# Nanobody mutations against a PqqD family chaperone

This site asks a binder to pair with an exposed strand and cover a hydrophobic patch while coping with the carboxylates around it. The target is a PqqD family peptide modification chaperone from Rubrobacter tropicus, and the binder is a nanobody. All structures and outcomes here are computed, and none comes from a measurement.

Target sequence: MRKTASMDSAVVAAEDQVFSDIGGEVAILDLKGGTYYGLDAVGVRIWNLVQRPRKIVEVRDELLAEYEVDAKRCERDLLDFISALESEGLVEVTHP

Starting nanobody: QVKLQESGGGLVQPGESLTLSCAVSVRNLGDYTVGWYRQAPGKQREMVASILTPYITRYLDSVKGRFTVSRDNTKNTVKLQMNSLKPEDTAIYYCNAYNMRDPDLVQYWGQGTQVTVSS

Computed backbone of the complex, before any changes:
């Protein structure tokens, strides 16, 4: 049974990733894994916010300040996003 | 139980295109990570393309730029557009789905569709 991330969990991008901006969207190149990841504009914003350790609630608050979205939907989508990155080894999540 | 049904496989020449389609029997496809895997004879099944969330896609490096995965949440379908096909793309292609919030991450698979790229 794995722990589920929450708004009080901390997240940070794992080391050894490179990304580039291609035409207003951003790609992550996993140099070690041979896997290409594509992020849309919202995904890129989240990726940039987690380049340093952040609580997930802090990331949510930044997104709510920048986008006109429902807060509960934002939280759900953010947790899904972080969980997907964690399962790929692209971020590390620390639970309180 | 989630059911997946692939279609669109076939025999093509190098450089041609195919579109694979997968019908997924779920209430809300948006709760699922979905994608395509392939298995050639004598090889292990490998991830080809997947939609992890609405904001993140991933691709096997050798198909990036040639293949595009997409989904239609209103029709509960997942598609793989395969362009510039090569003989090494010959494989059985499987649709895959799992609920990203399921603590056991139970995987659901289709029965597969054959793609053959001849010379």
């Amino acid at each position: 049974m794995r722990k589920t991330a929450s708004m009080d969990s901390a997240v940070v991008a794992a080391e050894d990733q490179v990304f580039s901006d291609i035409g207003g969207e951003v790609a992550i190149l996993d140099l070690k894994g041979g896997t290409y990841y594509g992020l849309d504009a919202v995904g890129v914003r989240i990726w940039n916010l987690v380049q340093r350790p952040r609580k997930i609630v802090e990331v949510r608050d930044e997104l709510l300040a920048e986008y006109e979205v429902d807060a509960k939907r934002c939280e759900r989508d953010l947790l899904d996003f972080i969980s997907a990155l964690e399962s790929e080894g692209l971020v590390e999540v620390t639970h309180p | 139980q989630v059911k997946l049904q692939e279609s669109g496989g076939g025999l093509v020449q190098p450089g041609e295109s195919l579109t694979l389609s997968c019908a997924v029997s779920v209430r809300n496809l948006g709760d699922y990570t979905v994608g395509w895997y392939r298995q050639a004879p004598g090889k292990q099944r490998e991830m080809v393309a997947s939609i992890l969330t609405p904001y993140i896609t991933r691709y096997l490096d050798s198909v990036k730029g040639r293949f595009t995965v997409s989904r239609d949440n209103t029709k509960n379908t997942v598609k793989l557009q395969m362009n510039s096909l090569k003989p090494e793309d010959t494989a059985i292609y499987y649709c895959n789905a799992y609920n990203m919030r399921d603590p056991d991450l139970v995987q659901y698979w289709g029965q597969g569709t054959q793609v053959t790229v001849s010379s």

Numbering is sequential along each chain, without an antibody scheme, and mutations are always on the binder. Initially, binder Tyr55, Thr57 and Tyr59 in CDR2 and framework Asp61 form backbone hydrogen bonds with target Asp40, Gly38, Tyr36 and Gly34, respectively. CDR3 reaches the target helix carrying Asp80. The starting design is the current lead until a trial displaces it.

## Leu52Tyr + Tyr59Trp

In CDR2, Leu52 rests against target Tyr37 and Glu88, while Tyr59 pairs with the backbone of target Tyr36. The Leu52Tyr + Tyr59Trp variant is predicted to lose much of its affinity. It has no reliable docked position, perhaps because one or both larger rings crowd the strand pairing.

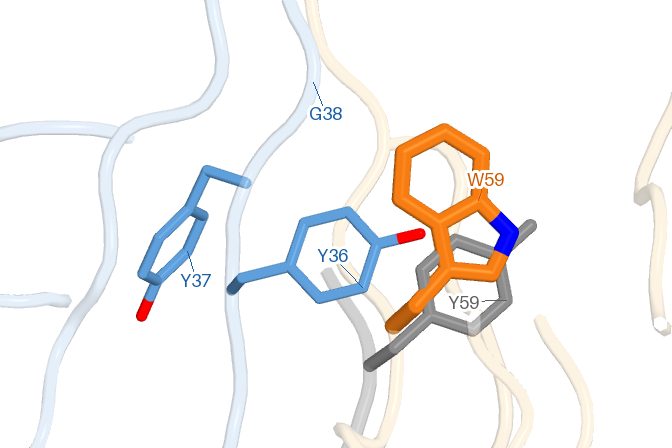
Tyr59Trp near target Tyr36, Tyr37 and Gly38, with the old side chain gray, the new one orange and target residues blue. Here and below, any dashes link polar atoms that lie close in one sampled model; the discussion ignores those that don't recur across predictions.

## Leu52Gln + Ile56Leu + Arg58Lys + Tyr59Phe

Alongside Leu52 and Tyr59, binder Ile56 touches target Leu39, Phe81 and Leu85, and Arg58 forms a salt bridge with target Glu88. With these mutations, predicted affinity decreases relative to the current lead. Lys58 keeps the bridge, Phe59 keeps the pairing and Leu56 stays on the hydrophobic patch. However, Gln52 makes no lasting contact and binder Tyr55 loses its hydrogen bond to target Asp77, either of which may account for the decline.

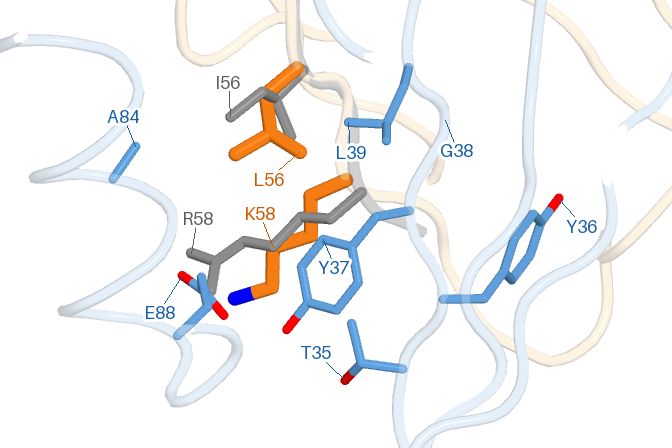
Ile56Leu and Arg58Lys near target Tyr37, Leu39, Ala84 and Glu88.

## Tyr32Leu + Met100Leu + Arg101Tyr + Leu105Arg

Tyr32 in CDR1 has no persistent contact. In CDR3, Met100 touches target Asp80, Arg101 forms a salt bridge with it, and Leu105 grazes target Arg2. Checked in silico, the set looks like a downgrade. Leu100 shifts to target Ser83 and Ala84, Tyr101 hydrogen-bonds to Asp80, and Arg105 nears the like-charged Arg2. Trading the salt bridge for neutral bonds is a plausible cost.

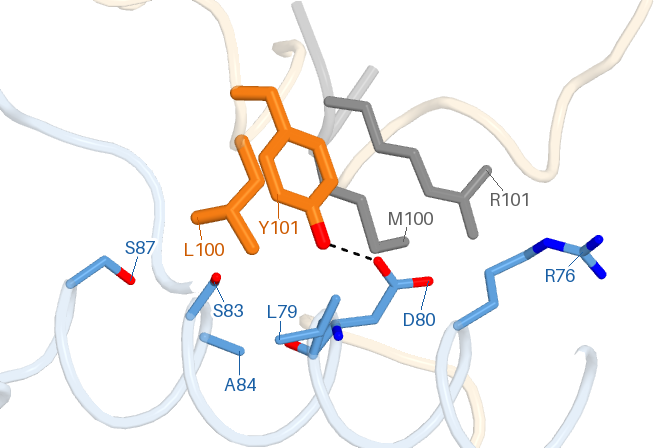
Arg101Tyr and Met100Leu near target Asp80, Ser83 and Ala84.

## Ile56Val + Tyr59Lys

Binder Ile56 lies on the hydrophobic patch and Tyr59 along the target strand. Following Ile56Val + Tyr59Lys, the target is expected to be bound worse than by the current lead. Val56 retains the same partners, and Lys59 still pairs with target Tyr36 and now leans on it too. The contacts do not explain the loss.

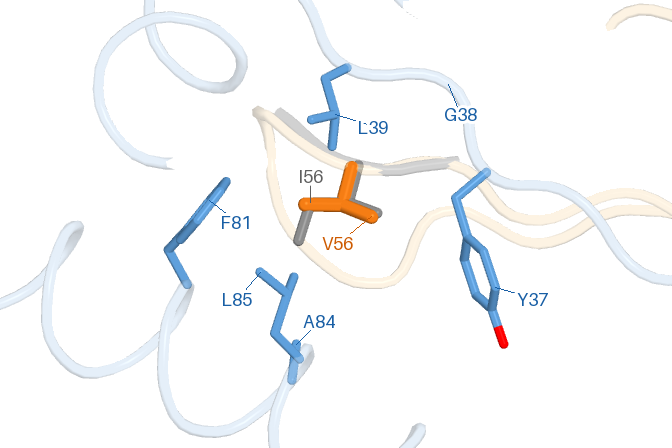
Ile56Val near target Leu39, Phe81 and Leu85.

## Ile56His + Thr57Ile + Tyr59Asn + Asp102Pro

Binder Ile56 covers the patch, Thr57 and Tyr59 pair with the target strand, and Asp102 in CDR3 has no regular partner. In the models, these mutations appear to compromise binding severely. No dependable complex emerges. A polar histidine probably suits the patch poorly, though the other mutations may contribute.

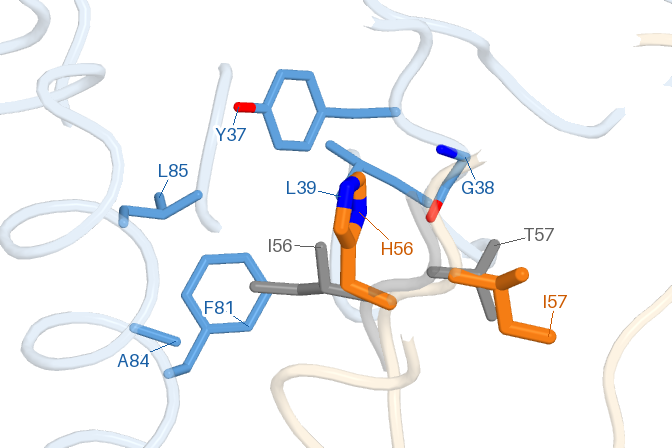
Ile56His and Thr57Ile in a superposition with target Gly38, Leu39, Phe81 and Leu85.

## Thr53Asn + Pro54Lys + Tyr55Arg + Ile56Leu

Binder Thr53 brushes target Asp80, Phe81 and Ala84, and Pro54 brushes target Asp40. Tyr55 contacts target Asp40, Val42 and Phe81 and hydrogen-bonds to Asp77, while Ile56 occupies the patch. This variant is predicted to gain affinity and becomes the current lead.

Lys54 forms a salt bridge with target Asp77, and Arg55 forms one with Asp40 while preserving the backbone bond. Asn53 settles against target Phe81 and Ala84, and Leu56 adds Tyr37 and Ala84 to the patch contacts. Matching the acidic rim with positive charges probably helps, although no single mutation can be credited.

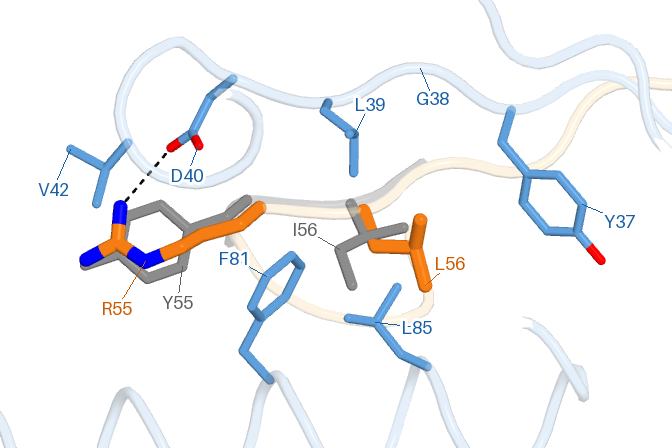
Tyr55Arg and Ile56Leu near target Leu39, Asp40, Val42, Phe81 and Leu85.

## Leu52Gln + Arg55Gly

Binder Leu52 touches target Glu88, and Arg55 bridges to target Asp40 while lying across Val42, Gly43 and Phe81. With Leu52Gln + Arg55Gly, computed affinity falls far below the current lead's. The binder's placement becomes uncertain. Glycine removes both charge and packing surface, and may also loosen the loop.

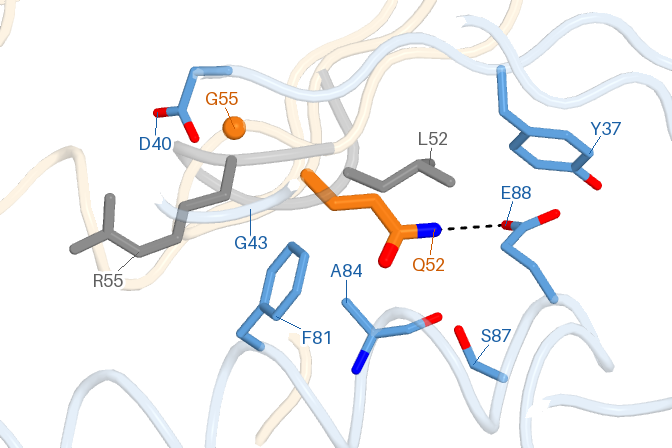
Arg55Gly and Leu52Gln near target Asp40, Phe81 and Glu88.

## Lys54Pro + Arg55Tyr

Binder Lys54 and Arg55 hold the salt bridges to target Asp77 and Asp40. Checked computationally, restoring their starting residues looks like a major downgrade, with no trustworthy binding mode. Asn53 and Leu56 are still present, which suggests that the earlier gain relies on one or both basic residues.

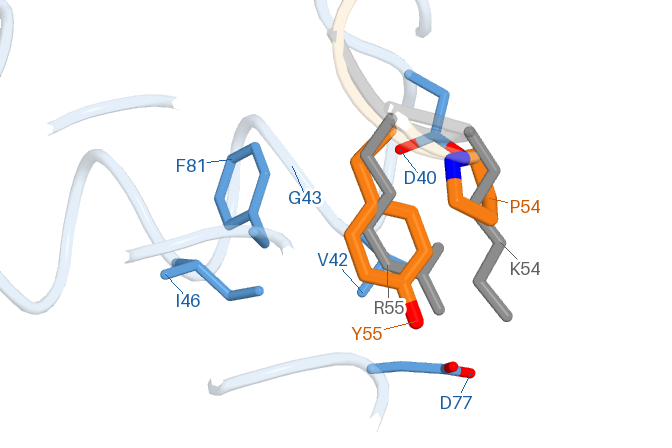
Arg55Tyr and Lys54Pro near target Asp40, Asp77 and Phe81.

## Thr33Pro + Leu105Arg

Neither Thr33 in CDR1 nor Leu105 in CDR3 consistently touches the target. Following Thr33Pro + Leu105Arg, the target is predicted to be bound better, and this variant becomes the current lead. The new residues also lack lasting contacts, but binder Met100 regains target Asp80 and Arg101 approaches the like-charged target Arg76. These shifts explain little, so an indirect effect on loop shape is possible.

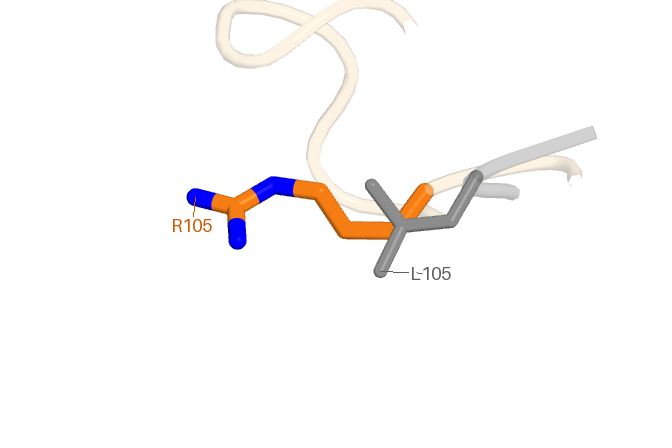
Leu105Arg, with no target residue close enough to draw.

## Asn53Leu + Arg55Phe

Binder Asn53 sits against target Phe81 and Ala84, and Arg55 pairs with target Asp40. In the models, Asn53Leu + Arg55Phe appears to weaken binding sharply. The variant finds no convincing position. Added hydrophobic surface seemingly cannot make up for the missing charge, and Leu53 may itself fit badly.

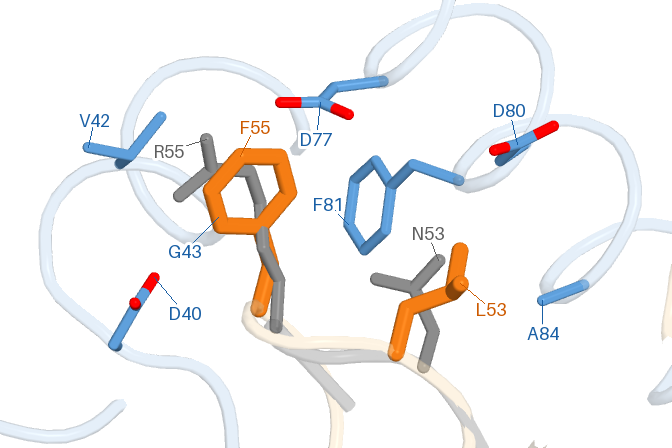
Arg55Phe and Asn53Leu near target Asp40, Phe81 and Ala84.

## Leu52Lys + Asn53Tyr + Arg55Tyr + Leu56Trp

Binder Leu52 touches target Glu88, Asn53 and Leu56 share target Phe81 and Ala84, and Arg55 engages target Asp40. This variant is predicted to lose a great deal of affinity. Its docking is unresolved. Several large rings may overfill the space beside the target helix, and the Asp40 salt bridge is no longer possible.

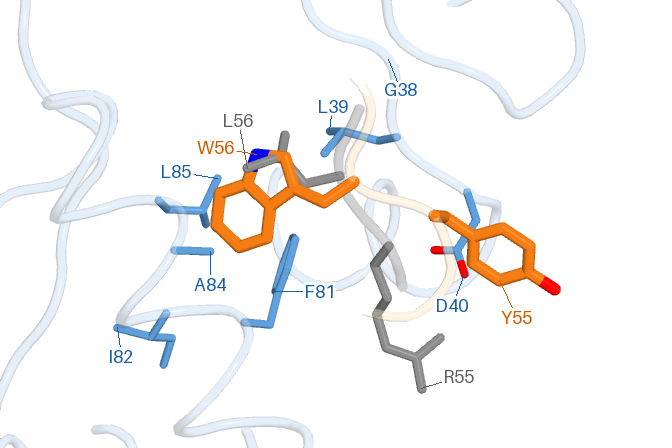
Leu56Trp and Arg55Tyr in a superposition with target Leu39, Asp40, Phe81 and Leu85.

## Leu56Pro + Arg101His

Binder Leu56 covers the patch, and Arg101 bridges to target Asp80. With Leu56Pro + Arg101His, expected affinity drops steeply relative to the current lead. No well-defined complex is obtained. Proline may distort the backbone between two strand-pairing residues, and mostly neutral histidine is likely a weaker partner for aspartate.

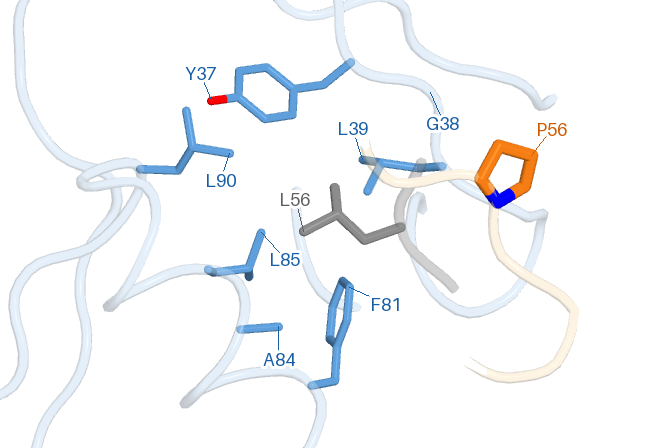
Leu56Pro in a superposition with target Tyr37, Leu39, Phe81 and Leu85.

## Asn53Pro + Arg55Ser + Arg58Val + Tyr59Leu

Binder Asn53 touches target Phe81 and Ala84, Arg55 and Arg58 bridge to target Asp40 and Glu88, and Tyr59 lies along target Tyr36. Checked in silico, the combination looks like a severe downgrade. The binder docks differently, with Pro53 at target Ser20 and Ile22, Val58 at target Val18 and Leu29, and Ser55 and Leu59 disengaged. Removing both arginines probably helps dislodge it.

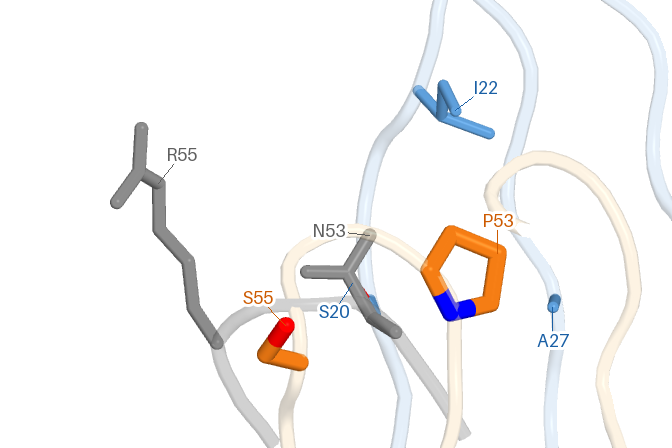
Arg55Ser and Asn53Pro in a superposition with target Ser20, Ile22 and Ala27.

## Val34Ala + Thr57Phe

Val34 in CDR1 has no regular target contact, and binder Thr57 pairs with the backbone of target Gly38. Following Val34Ala + Thr57Phe, the target is expected to be bound better, making this variant the current lead.

Phe57 keeps the backbone bond, and Ala34 stays clear of the target. Elsewhere, binder Met47 in the framework reaches target Thr35, Leu52 regains target Tyr37, Arg58 hydrogen-bonds to Thr35, and Arg101 is no longer close to target Arg76. A subtle reseating of the binder may underlie the gain, with either mutation responsible.

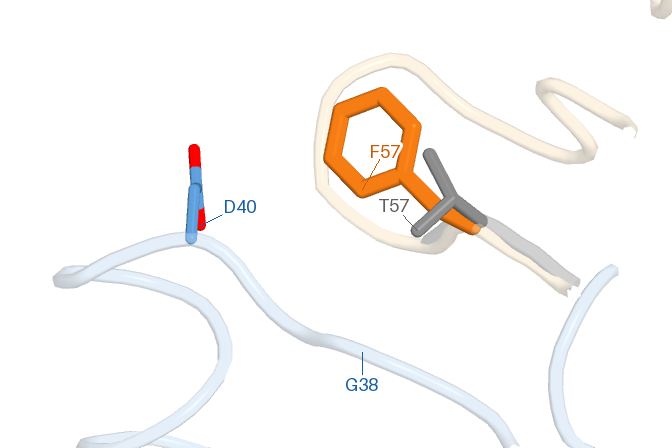
Thr57Phe near target Gly38 and Asp40.

## Arg55His + Leu56Lys + Arg58Asp + Tyr59Phe

Binder Arg55 bridges to target Asp40, and Arg58 now bridges to both target Asp30 and Glu88. Leu56 covers the patch and Tyr59 lies along target Tyr36. In the models, this set appears to damage binding badly, leaving no credible docked arrangement. Asp58 would face like charges and Lys56 would bury a charge, both probably costly.

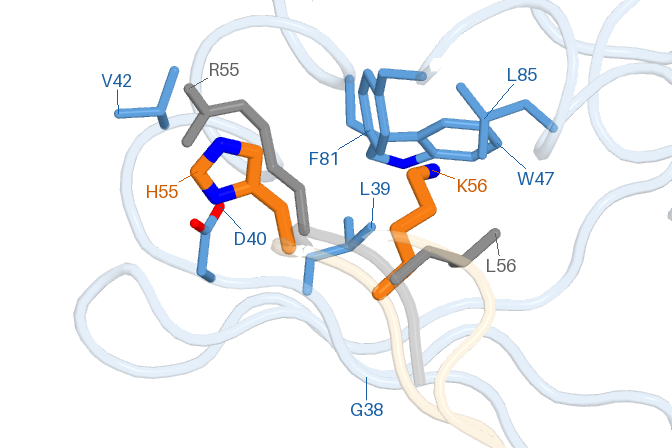
Leu56Lys and Arg55His in a superposition with target Leu39, Asp40, Phe81 and Leu85.

## Asn53Thr + Lys54Pro + Arg55Tyr + Arg105Leu

Binder Asn53 touches target Phe81 and Ala84, Lys54 and Arg55 bridge to target Asp77 and Asp40, and Arg105 lies near target Arg2. The variant restoring these starting residues is predicted to lose affinity heavily. Thr53 keeps only Phe81, and Pro54 skims Asp40. Tyr55 retains the backbone bond and packs broadly, but both salt bridges are gone, again suggesting that charge matters here.

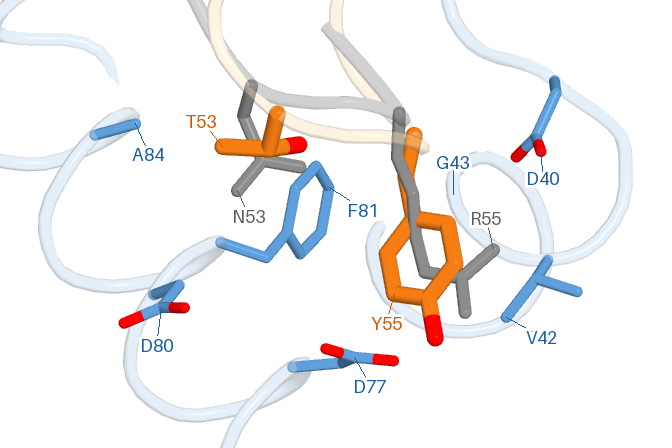
Arg55Tyr and Asn53Thr near target Asp40, Asp77 and Phe81.

## Leu52Val + Asn53Ile + Phe57Met + Tyr59Ser

Binder Leu52 touches target Tyr37 and Glu88, Asn53 touches target Phe81 and Ala84, and Phe57 and Tyr59 pair with the strand. With these mutations, predicted affinity decreases greatly relative to the current lead. The backbone bonds survive and Ile53 adds target Asp80, but Val52 loses Tyr37, Ser59 stops leaning on target Tyr36, and binder Leu56 loses Phe81. Looser packing is the likely cost.

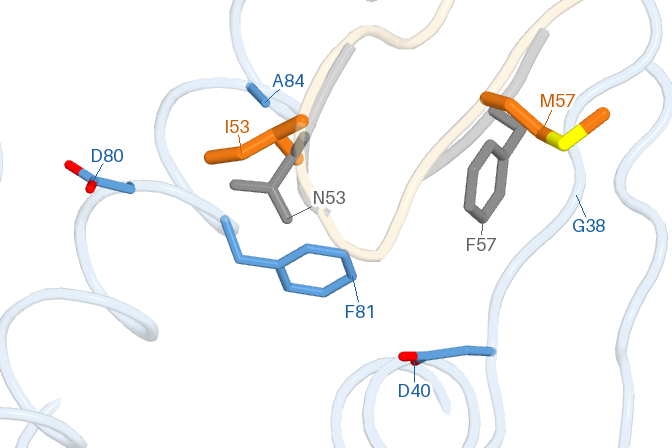
Asn53Ile and Phe57Met near target Gly38, Phe81 and Ala84.

## Leu56Phe + Tyr59Ser

Binder Leu56 contacts target Tyr37, Phe81, Ala84 and Leu85, and Tyr59 rests on target Tyr36. Checked computationally, Leu56Phe + Tyr59Ser looks like a downgrade. Phe56 extends to target Leu39, Glu88 and Leu90, and Ser59 keeps both its backbone bond and its contact with Tyr36. The wider contacts do not explain the result; crowding at 56 or loss of the ring at 59 might.

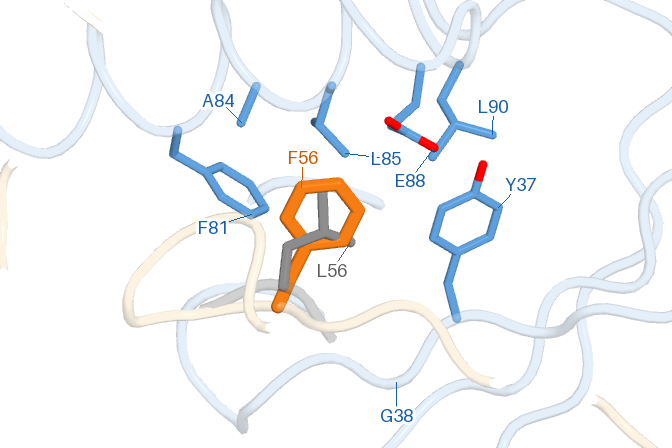
Leu56Phe near target Tyr37, Phe81, Leu85 and Leu90.

## The resulting design

The best design overall carries Thr33Pro + Val34Ala + Thr53Asn + Pro54Lys + Tyr55Arg + Ile56Leu + Thr57Phe + Leu105Arg. It is predicted to bind far better than the start, and its interface is modelled with confidence.

Final nanobody: QVKLQESGGGLVQPGESLTLSCAVSVRNLGDYPAGWYRQAPGKQREMVASILNKRLFRYLDSVKGRFTVSRDNTKNTVKLQMNSLKPEDTAIYYCNAYNMRDPDRVQYWGQGTQVTVSS

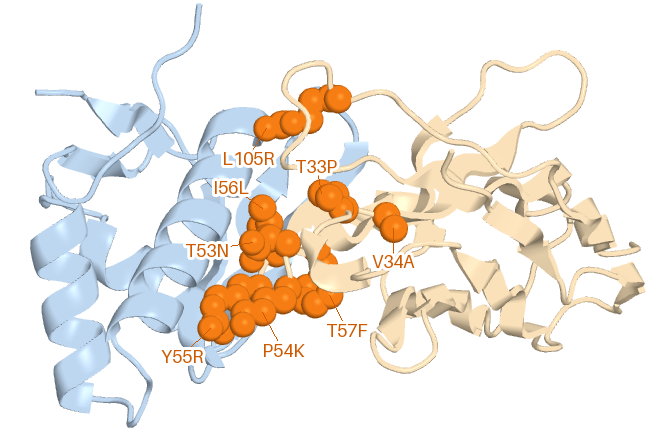
The whole final complex, with the target pale blue, the binder pale orange and side chains that differ from the start as orange spheres.

## What the target wants

The predictions favor a CDR2 that runs along the target strand, with backbone bonds from binder positions 55, 57, 59 and 61. They favor positive side chains facing the target's acids: binder Lys54 at Asp77, Arg55 at Asp40, Arg58 at Asp30 and Glu88, and Arg101 at Asp80.

For packing, they favor a medium aliphatic residue such as leucine at binder position 56, over target Phe81 and Leu85, with compact Asn53 nearby. Binder Leu52 against target Tyr37, Tyr59 against target Tyr36 and Phe57 on the strand complete the preferred set.

The predictions disfavor removing the basic residues, placing an acid at binder position 58, putting polar, bulky or proline residues at 56, and replacing Leu52 or Tyr59. Every trial combines mutations, so these preferences are inferred from groups and remain uncertain for any single position.